# Side-chain swaps in a minibinder against a DUF1493 family protein

The target was a DUF1493 family protein from Enterobacterales: MVTDVEKAVFALVEEYNGFWFWLLKRYPLTKSTDLCKDFRMAPEDAYELLERYAEQFNIDPKEIAFSKYYPQSSQSQREALTIEMLIESAKAGRWLY

The starting binder was: SALSMEEARRLAGLFRLVMRIMESLLRSGALPETKRQLRKHLDDAEYQQEEVREEIERAAREHGGEEEAERLLRIVDESFERAARAYEEAYRRA

Structure prediction before any mutation:
């Protein structure tokens, strides 16, 4: 049961996982992967991902404050957006962060 | 610390090799070819091109190999442009 949610979140992020440059393989996603800092998702892709994530796991998308993770100003403090956060919120049925 | 010019040459060669392998994989269909995946790959390749260019330029500033640096930058840029065309073709098909 928990494994199914975890697999579903990884599968969703994997849809955005291209072929990673120097290793000639896909980026090795883990629960601790920060989608912005580590995976370097473009804001447009991250926004699309979060919309699809919210729909798939029945989370109110208004609960996910996108600007916390992708602030418009480089001077604003950015919060991490990790795969673990996605998994834990999906298990809870609401955004926990 | 800056790379030596020998190290810069090896880096440019490795970048070219990776770009040629990527082009081959894209044209053969061995990679997943969704638009999302292709966009992410191209963004990553461009980021790496910029990083490689900066390392070559830094090496030349420190060691004085400006003519060789220009040659290496052309190799890097040409390699990226070839791969970018393959990405664009794959993107249109996806």
């Amino acid at each position: 049961m928990v494994t199914d949610v975890e697999k579903a979140v990884f599968a969703l992020v994997e849809e955005y996982n291209g072929f990673w440059f120097w290793l000639l393989k896909r980026y090795p996603l883990t629960k601790s992967t920060d989608l912005c800092k580590d995976f370097r998702m473009a804001p447009e892709d991250a926004y699309e991902l979060l919309e699809r994530y919210a729909e798939q796991f029945n989370i109110d998308p208004k609960e996910i404050a996108f600007s916390k993770y992708y602030p418009q100003s480089s001077q604003s403090q950015r919060e991490a957006l990790t795969i673990e956060m996605l998994i834990e919120s999906a298990k809870a049925g609401r955004w926990l962060y | 610390s800056a790379l030596s010019m020998e190290e810069a040459r090896r880096l440019a060669g490795l970048f070219r090799l990776v770009m040629r392998i990527m082009e081959s994989l894209l044209r053969s269909g061995a990679l997943p070819e969704t638009k999302r995946q292709l966009r992410k790959h191209l963004d990553d390749a461009e980021y790496q091109q910029e990083e490689v260019r900066e390392e070559i330029e830094r090496a030349a500033r420190e060691h004085g190999g400006e003519e060789e640096a220009e040659r290496l930058l052309r190799i890097v840029d040409e390699s990226f442009e070839r791969a970018a065309r393959a990405y664009e073709e794959a993107y249109r098909r996806a």

Every structure and binding effect described here was predicted by computation, not measured.

1. The first variant changed binder leucine 14 to arginine. In helix 1, the leucine had rested against target Trp22. The binder was now predicted to bind less readily, so the starting design remained the incumbent, the best so far. The variant could not be placed reliably on the target, but a charged side chain probably suited the tryptophan less well than a compact, oily one.

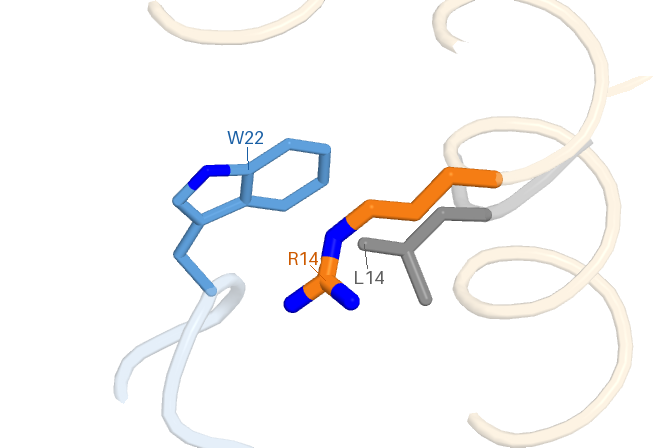
Binder leucine 14 (gray, old) to arginine (orange, new), with target Trp22 (blue). Only one of the repeated predictions is pictured each time, with dashes for its possible hydrogen bonds; only those that persist from model to model count as bonds in the text.

2. Next came binder arginine 36 to asparagine, in helix 2. The arginine had formed salt bridges with target Glu15 and Glu48 and leaned on Tyr16, close to the like-charged Arg52. Weaker binding was computed, and the incumbent stayed. No trustworthy arrangement emerged, though short, neutral asparagine could not have supplied those salt bridges.

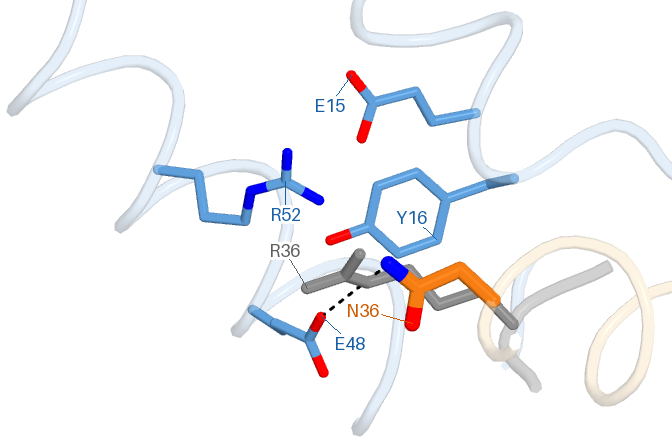
Binder arginine 36 to asparagine, with target Glu15, Tyr16, Glu48 and Arg52.

3. This variant paired binder arginine 36 to glutamine with arginine 39 to valine. Arg36 had engaged the target's glutamates, and Arg39, a turn along the helix, had paired with target Asp45. Once both swaps were made, the binder was expected to grip more loosely than the incumbent, and neither was kept. Its placement was uncertain. Removing positive charge opposite an acidic patch was the likely cost, but the effects could not be separated.

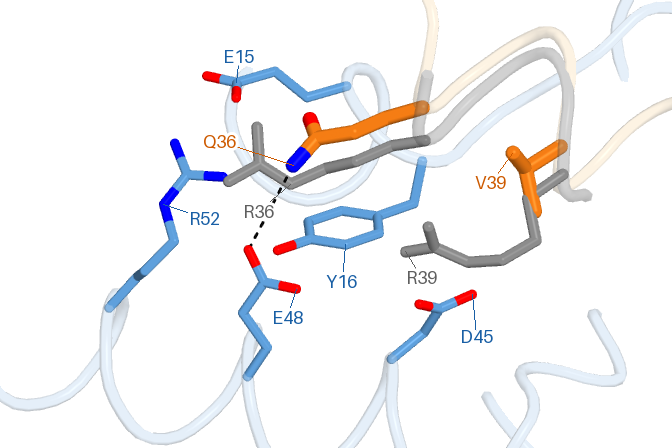
Binder arginine 36 to glutamine and arginine 39 to valine, with target Glu15, Tyr16, Asp45, Glu48 and Arg52.

4. Binder arginine 36 to tyrosine again replaced the glutamates' partner, while valine 52 to isoleucine enlarged a helix 2 residue touching target Trp22. Carrying both, the binder was predicted to bind less readily and was set aside. Its contacts could not be assigned with confidence. The missing charge may again have mattered, although the extra bulk at position 52 could also have contributed.

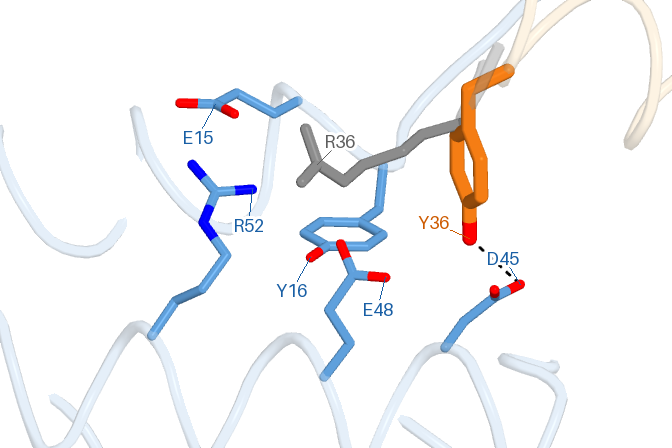
Binder arginine 36 to tyrosine, with target Glu15, Tyr16, Asp45, Glu48 and Arg52.

5. Binder histidine 41 to glycine removed a helix 2 side chain that had lain against target loop residues Gly18 and Phe19. Tighter binding was computed, and this variant became the incumbent. Gly41 only grazed the same residues. Glycine usually destabilizes helices, so the gain suggested that the histidine had crowded the loop or buried polar atoms without good partners.

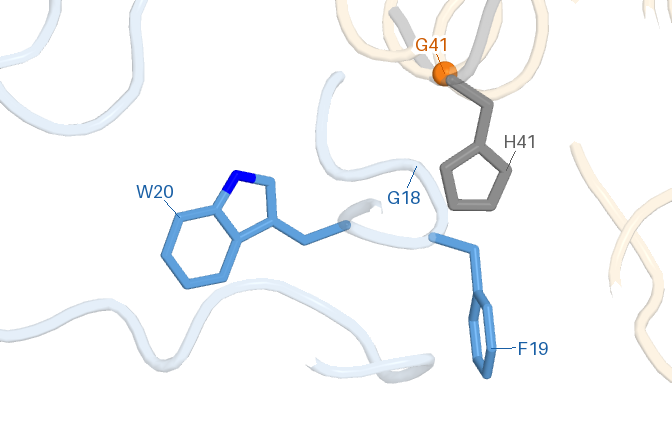
Binder histidine 41 to glycine, with target Gly18, Phe19 and Trp20.

6. On the Gly41 design, binder leucine 11 to isoleucine accompanied glutamate 33 to leucine. Leu11, in helix 1, had touched target Trp22, and Glu33, in a loop, had made a salt bridge with target Arg26. With both swaps made, the predicted grip was about as tight as before, and the incumbent stayed. Ile11 scarcely reached Trp22, and Leu33 found no lasting partner. Binder Phe15 gained contact with target Trp22, while binder Gln37 lost its hydrogen bond to the target's Glu14 backbone. These changes were perhaps minor, or offset one another.

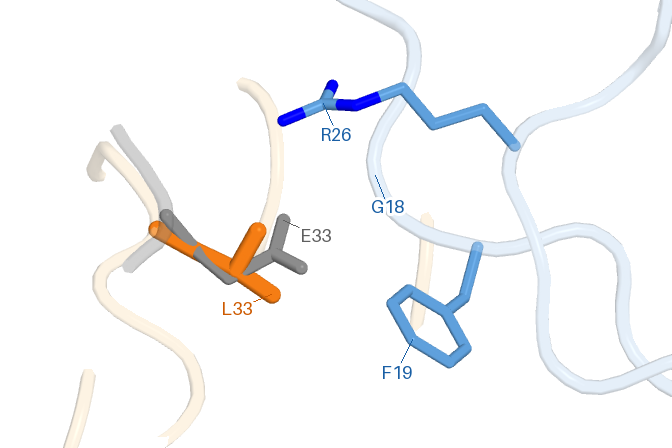
Binder glutamate 33 to leucine, with target Gly18, Phe19 and Arg26.

7. In helix 2, binder lysine 40 to glutamate came with glutamine 48 to tryptophan. The lysine had lain against target Tyr16 and Phe39, hydrogen bonding to the latter's backbone. The glutamine had touched target Phe21 and Trp22, with a hydrogen bond to Trp22. The binder was now predicted to bind far less readily, and both swaps were dropped. No dependable complex was obtained. Negative charge near the target's acidic patch, a bulky ring replacing a hydrogen-bonding amide, or both could have been responsible.

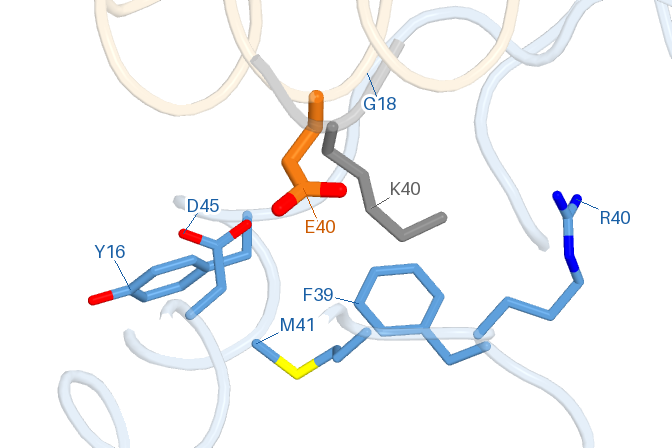
Binder lysine 40 to glutamate, with target Tyr16, Gly18, Phe39, Arg40, Met41 and Asp45.

8. Binder lysine 40 to glutamine was combined with valine 52 to asparagine. The lysine had met target Tyr16 and Phe39, and the valine target Trp22. The computed binding was weaker, leaving the incumbent in place. Gln40 kept the backbone hydrogen bond and touched target Tyr16 and Trp20, but Asn52 hardly met Trp22. Binder Asp44 gained a salt bridge with target Arg40. However, binder Val18 lost target Trp22, and binder Ile21 and Met22 lost target Leu24. Polar asparagine may have loosened this hydrophobic cluster, though it was not tested alone.

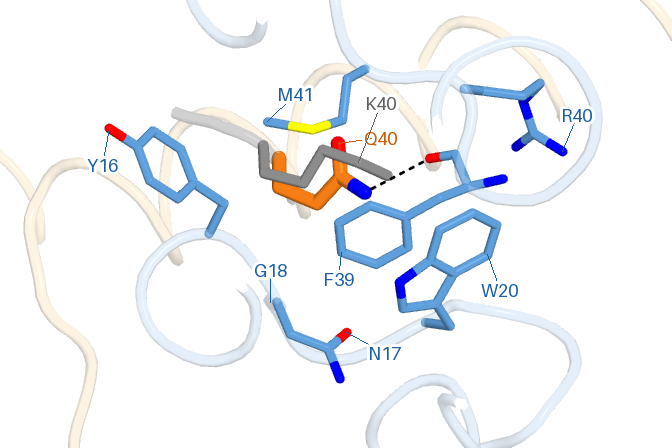
Binder lysine 40 to glutamine, with target Tyr16, Asn17, Gly18, Trp20, Phe39, Arg40 and Met41.

9. The next swaps were binder phenylalanine 15 to alanine, in helix 1, and leucine 31 to isoleucine, in the following loop. The old residues had pressed against target Phe21 and Phe19, respectively. Once both were made, the binder was expected to grip more tightly, and it became the incumbent. Ala15 just brushed target Phe21 and Trp22, while Ile31 still rested on Phe19. Removing a large ring may have made room for the target's own rings, but either swap could have supplied the gain.

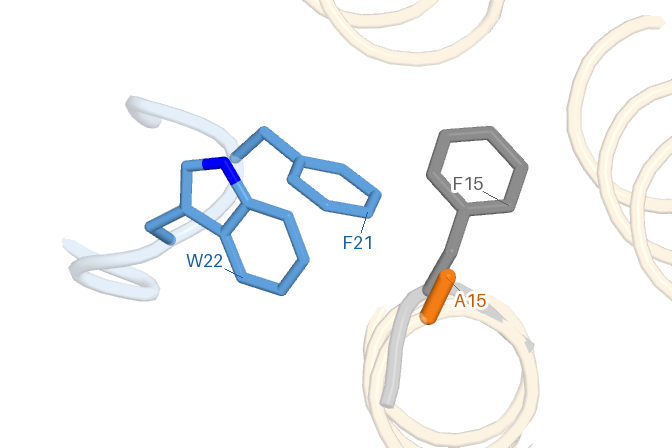
Binder phenylalanine 15 to alanine, with target Phe21 and Trp22.

10. Binder leucine 11 to isoleucine was then tried alone, at the contact with target Trp22. The binder was predicted to bind much as before, so leucine stayed. Ile11 again made only glancing contact, suggesting that close packing here contributed little.

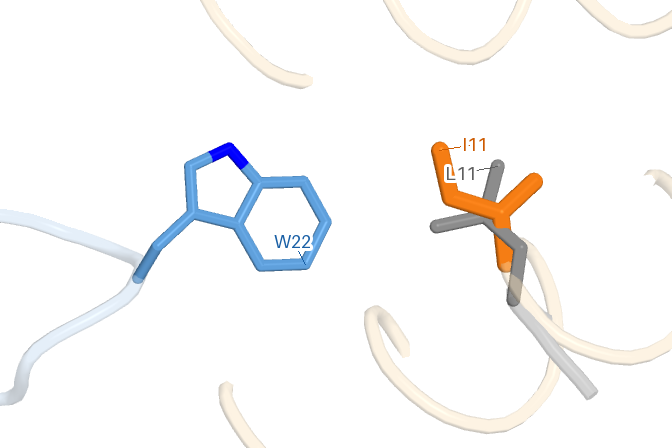
Binder leucine 11 to isoleucine, with target Trp22.

11. Binder aspartate 44 to valine altered a helix 2 residue that had touched target Trp20, hydrogen bonded to the Phe21 backbone and formed a salt bridge with Arg40. Weaker binding was computed, and aspartate was retained. Val44 kept only the Trp20 contact, although binder Lys40 gained a hydrogen bond to the target's Arg40 backbone. The carboxylate's polar interactions, which valine cannot make, probably mattered even among aromatic neighbors.

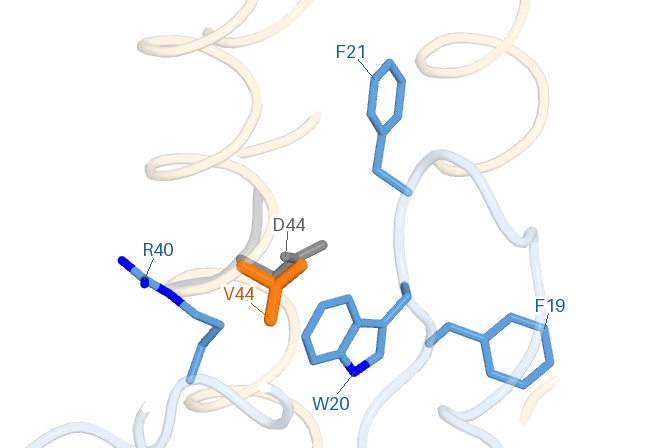
Binder aspartate 44 to valine, with target Phe19, Trp20, Phe21 and Arg40.

12. Binder lysine 40 to valine replaced the side chain that had touched target Tyr16 and Phe39 and bonded to the Phe39 backbone. With this swap made, the modelled grip was tighter, and the variant took over as incumbent. Val40 lightly touched target Tyr16, Gly18 and Asp45. Binder Arg36 lost a hydrogen bond to target Tyr16, but binder Asp43 no longer sat close to the like-charged target Asp45. Reduced repulsion, or a less flexible side chain to immobilize, may have outweighed the lost bonds. Losing lysine was therefore unlikely by itself to explain variants 7 and 8.

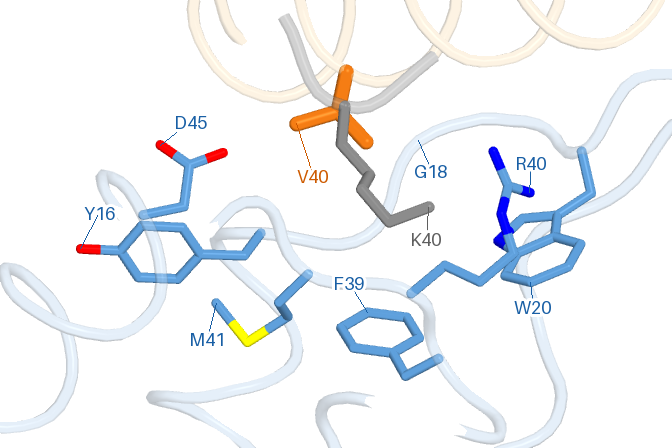
Binder lysine 40 to valine, with target Tyr16, Gly18, Trp20, Phe39, Arg40, Met41 and Asp45.

13. Binder arginine 36 to glutamate reversed the charge that had paired with target Glu15 and Glu48, near Arg52. The binder was now expected to bind less readily, and arginine stayed. Glu36 lay close to target Asp45 and Glu48, which presumably repelled it. Every replacement tried here was consistent with a preference for a long, positive side chain.

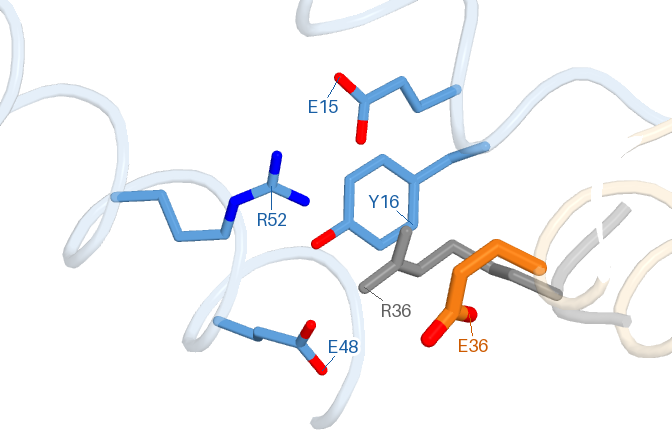
Binder arginine 36 to glutamate, with target Glu15, Tyr16, Glu48 and Arg52.

14. Binder methionine 19 to alanine shortened a helix 1 side chain lying against target Phe21. The computation gave tighter binding, making this variant the incumbent. Ala19 still touched Phe21, and binder Phe80, in helix 3, now reached it too. The smaller residue probably let the target's ring settle further between the helices.

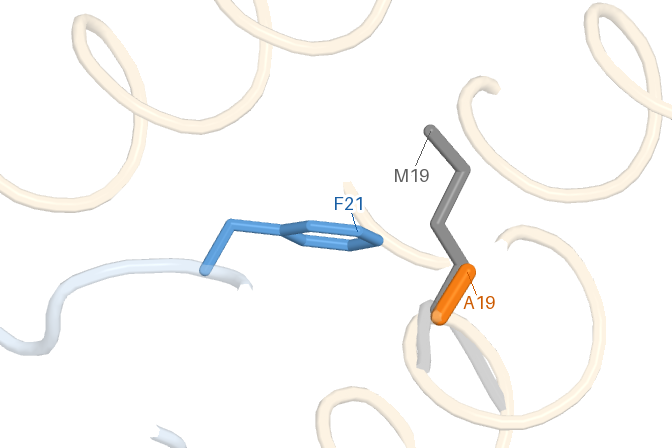
Binder methionine 19 to alanine, with target Phe21.

15. Binder isoleucine 21 to valine trimmed a helix 1 residue touching target Leu24. After the swap, the binder was predicted to grip about as tightly as the incumbent, which was retained. Val21 preserved the contact, so the extra carbon appeared dispensable.

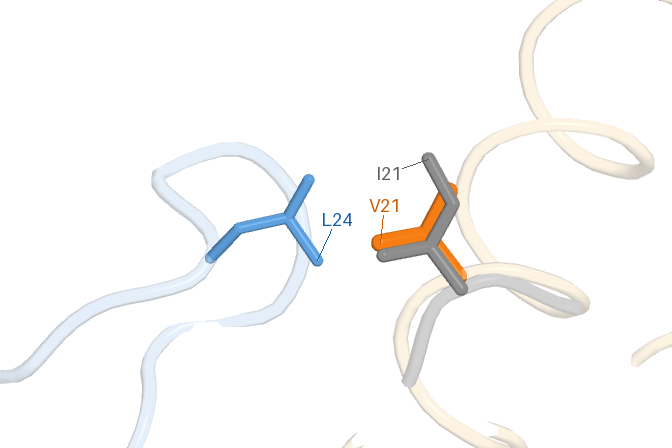
Binder isoleucine 21 to valine, with target Leu24.

16. Binder leucine 11 to valine shortened a side chain resting on target Trp22. The binder was expected to bind about as readily as before, and the swap was not kept. Val11 had no persistent target contact, again suggesting that this position was peripheral.

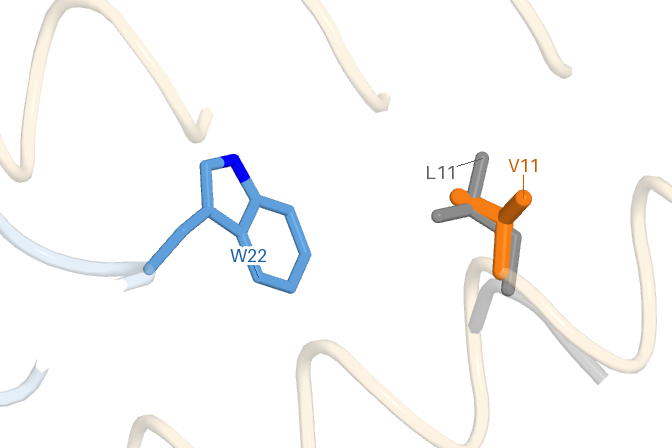
Binder leucine 11 to valine, with target Trp22.

The best design was variant 14, which carried Ala15, Ala19, Ile31, Val40 and Gly41. It was predicted to bind far better than the start, with a confidently modelled interface.

Its sequence was: SALSMEEARRLAGLARLVARIMESLLRSGAIPETKRQLRVGLDDAEYQQEEVREEIERAAREHGGEEEAERLLRIVDESFERAARAYEEAYRRA

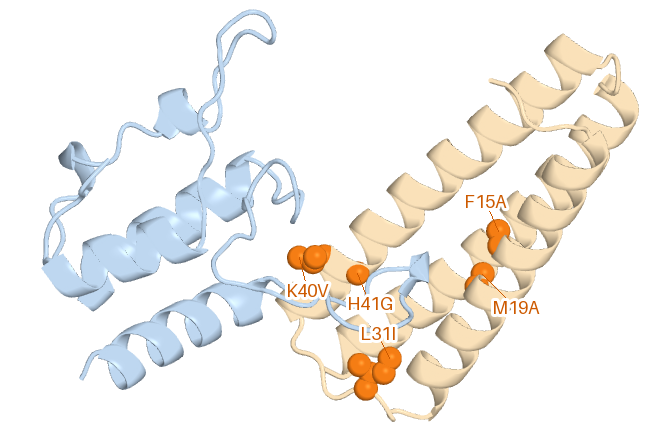
The final complex, with the target pale blue, the binder pale orange and side chains differing from the start as orange spheres.

Overall, the predictions favored a hydrophobic but roomy surface for the target's Phe19, Phe21, Trp22 and Leu24. Binder Leu14, Val18, Ile21, Met22, Ile31, Val52 and Phe80 lined it. Small residues were favored at binder positions 19 and 41, and possibly 15, while valine was preferred to lysine at 40. Positions 11 and 21 tolerated smaller aliphatic side chains.

Around that surface, the predictions favored matched polar partners: binder Arg36 for target Glu15 and Glu48, and binder Asp44 for target Arg40 and the Phe21 backbone. Binder Arg39 and Gln48 engaged target Asp45 and Trp22, respectively, though neither was tested alone. The results argued against removing the charges at binder positions 36 and 44 or placing arginine at 14. Less certainly, they also argued against an acid at 40, a bulky ring at 48 or a polar residue at 52.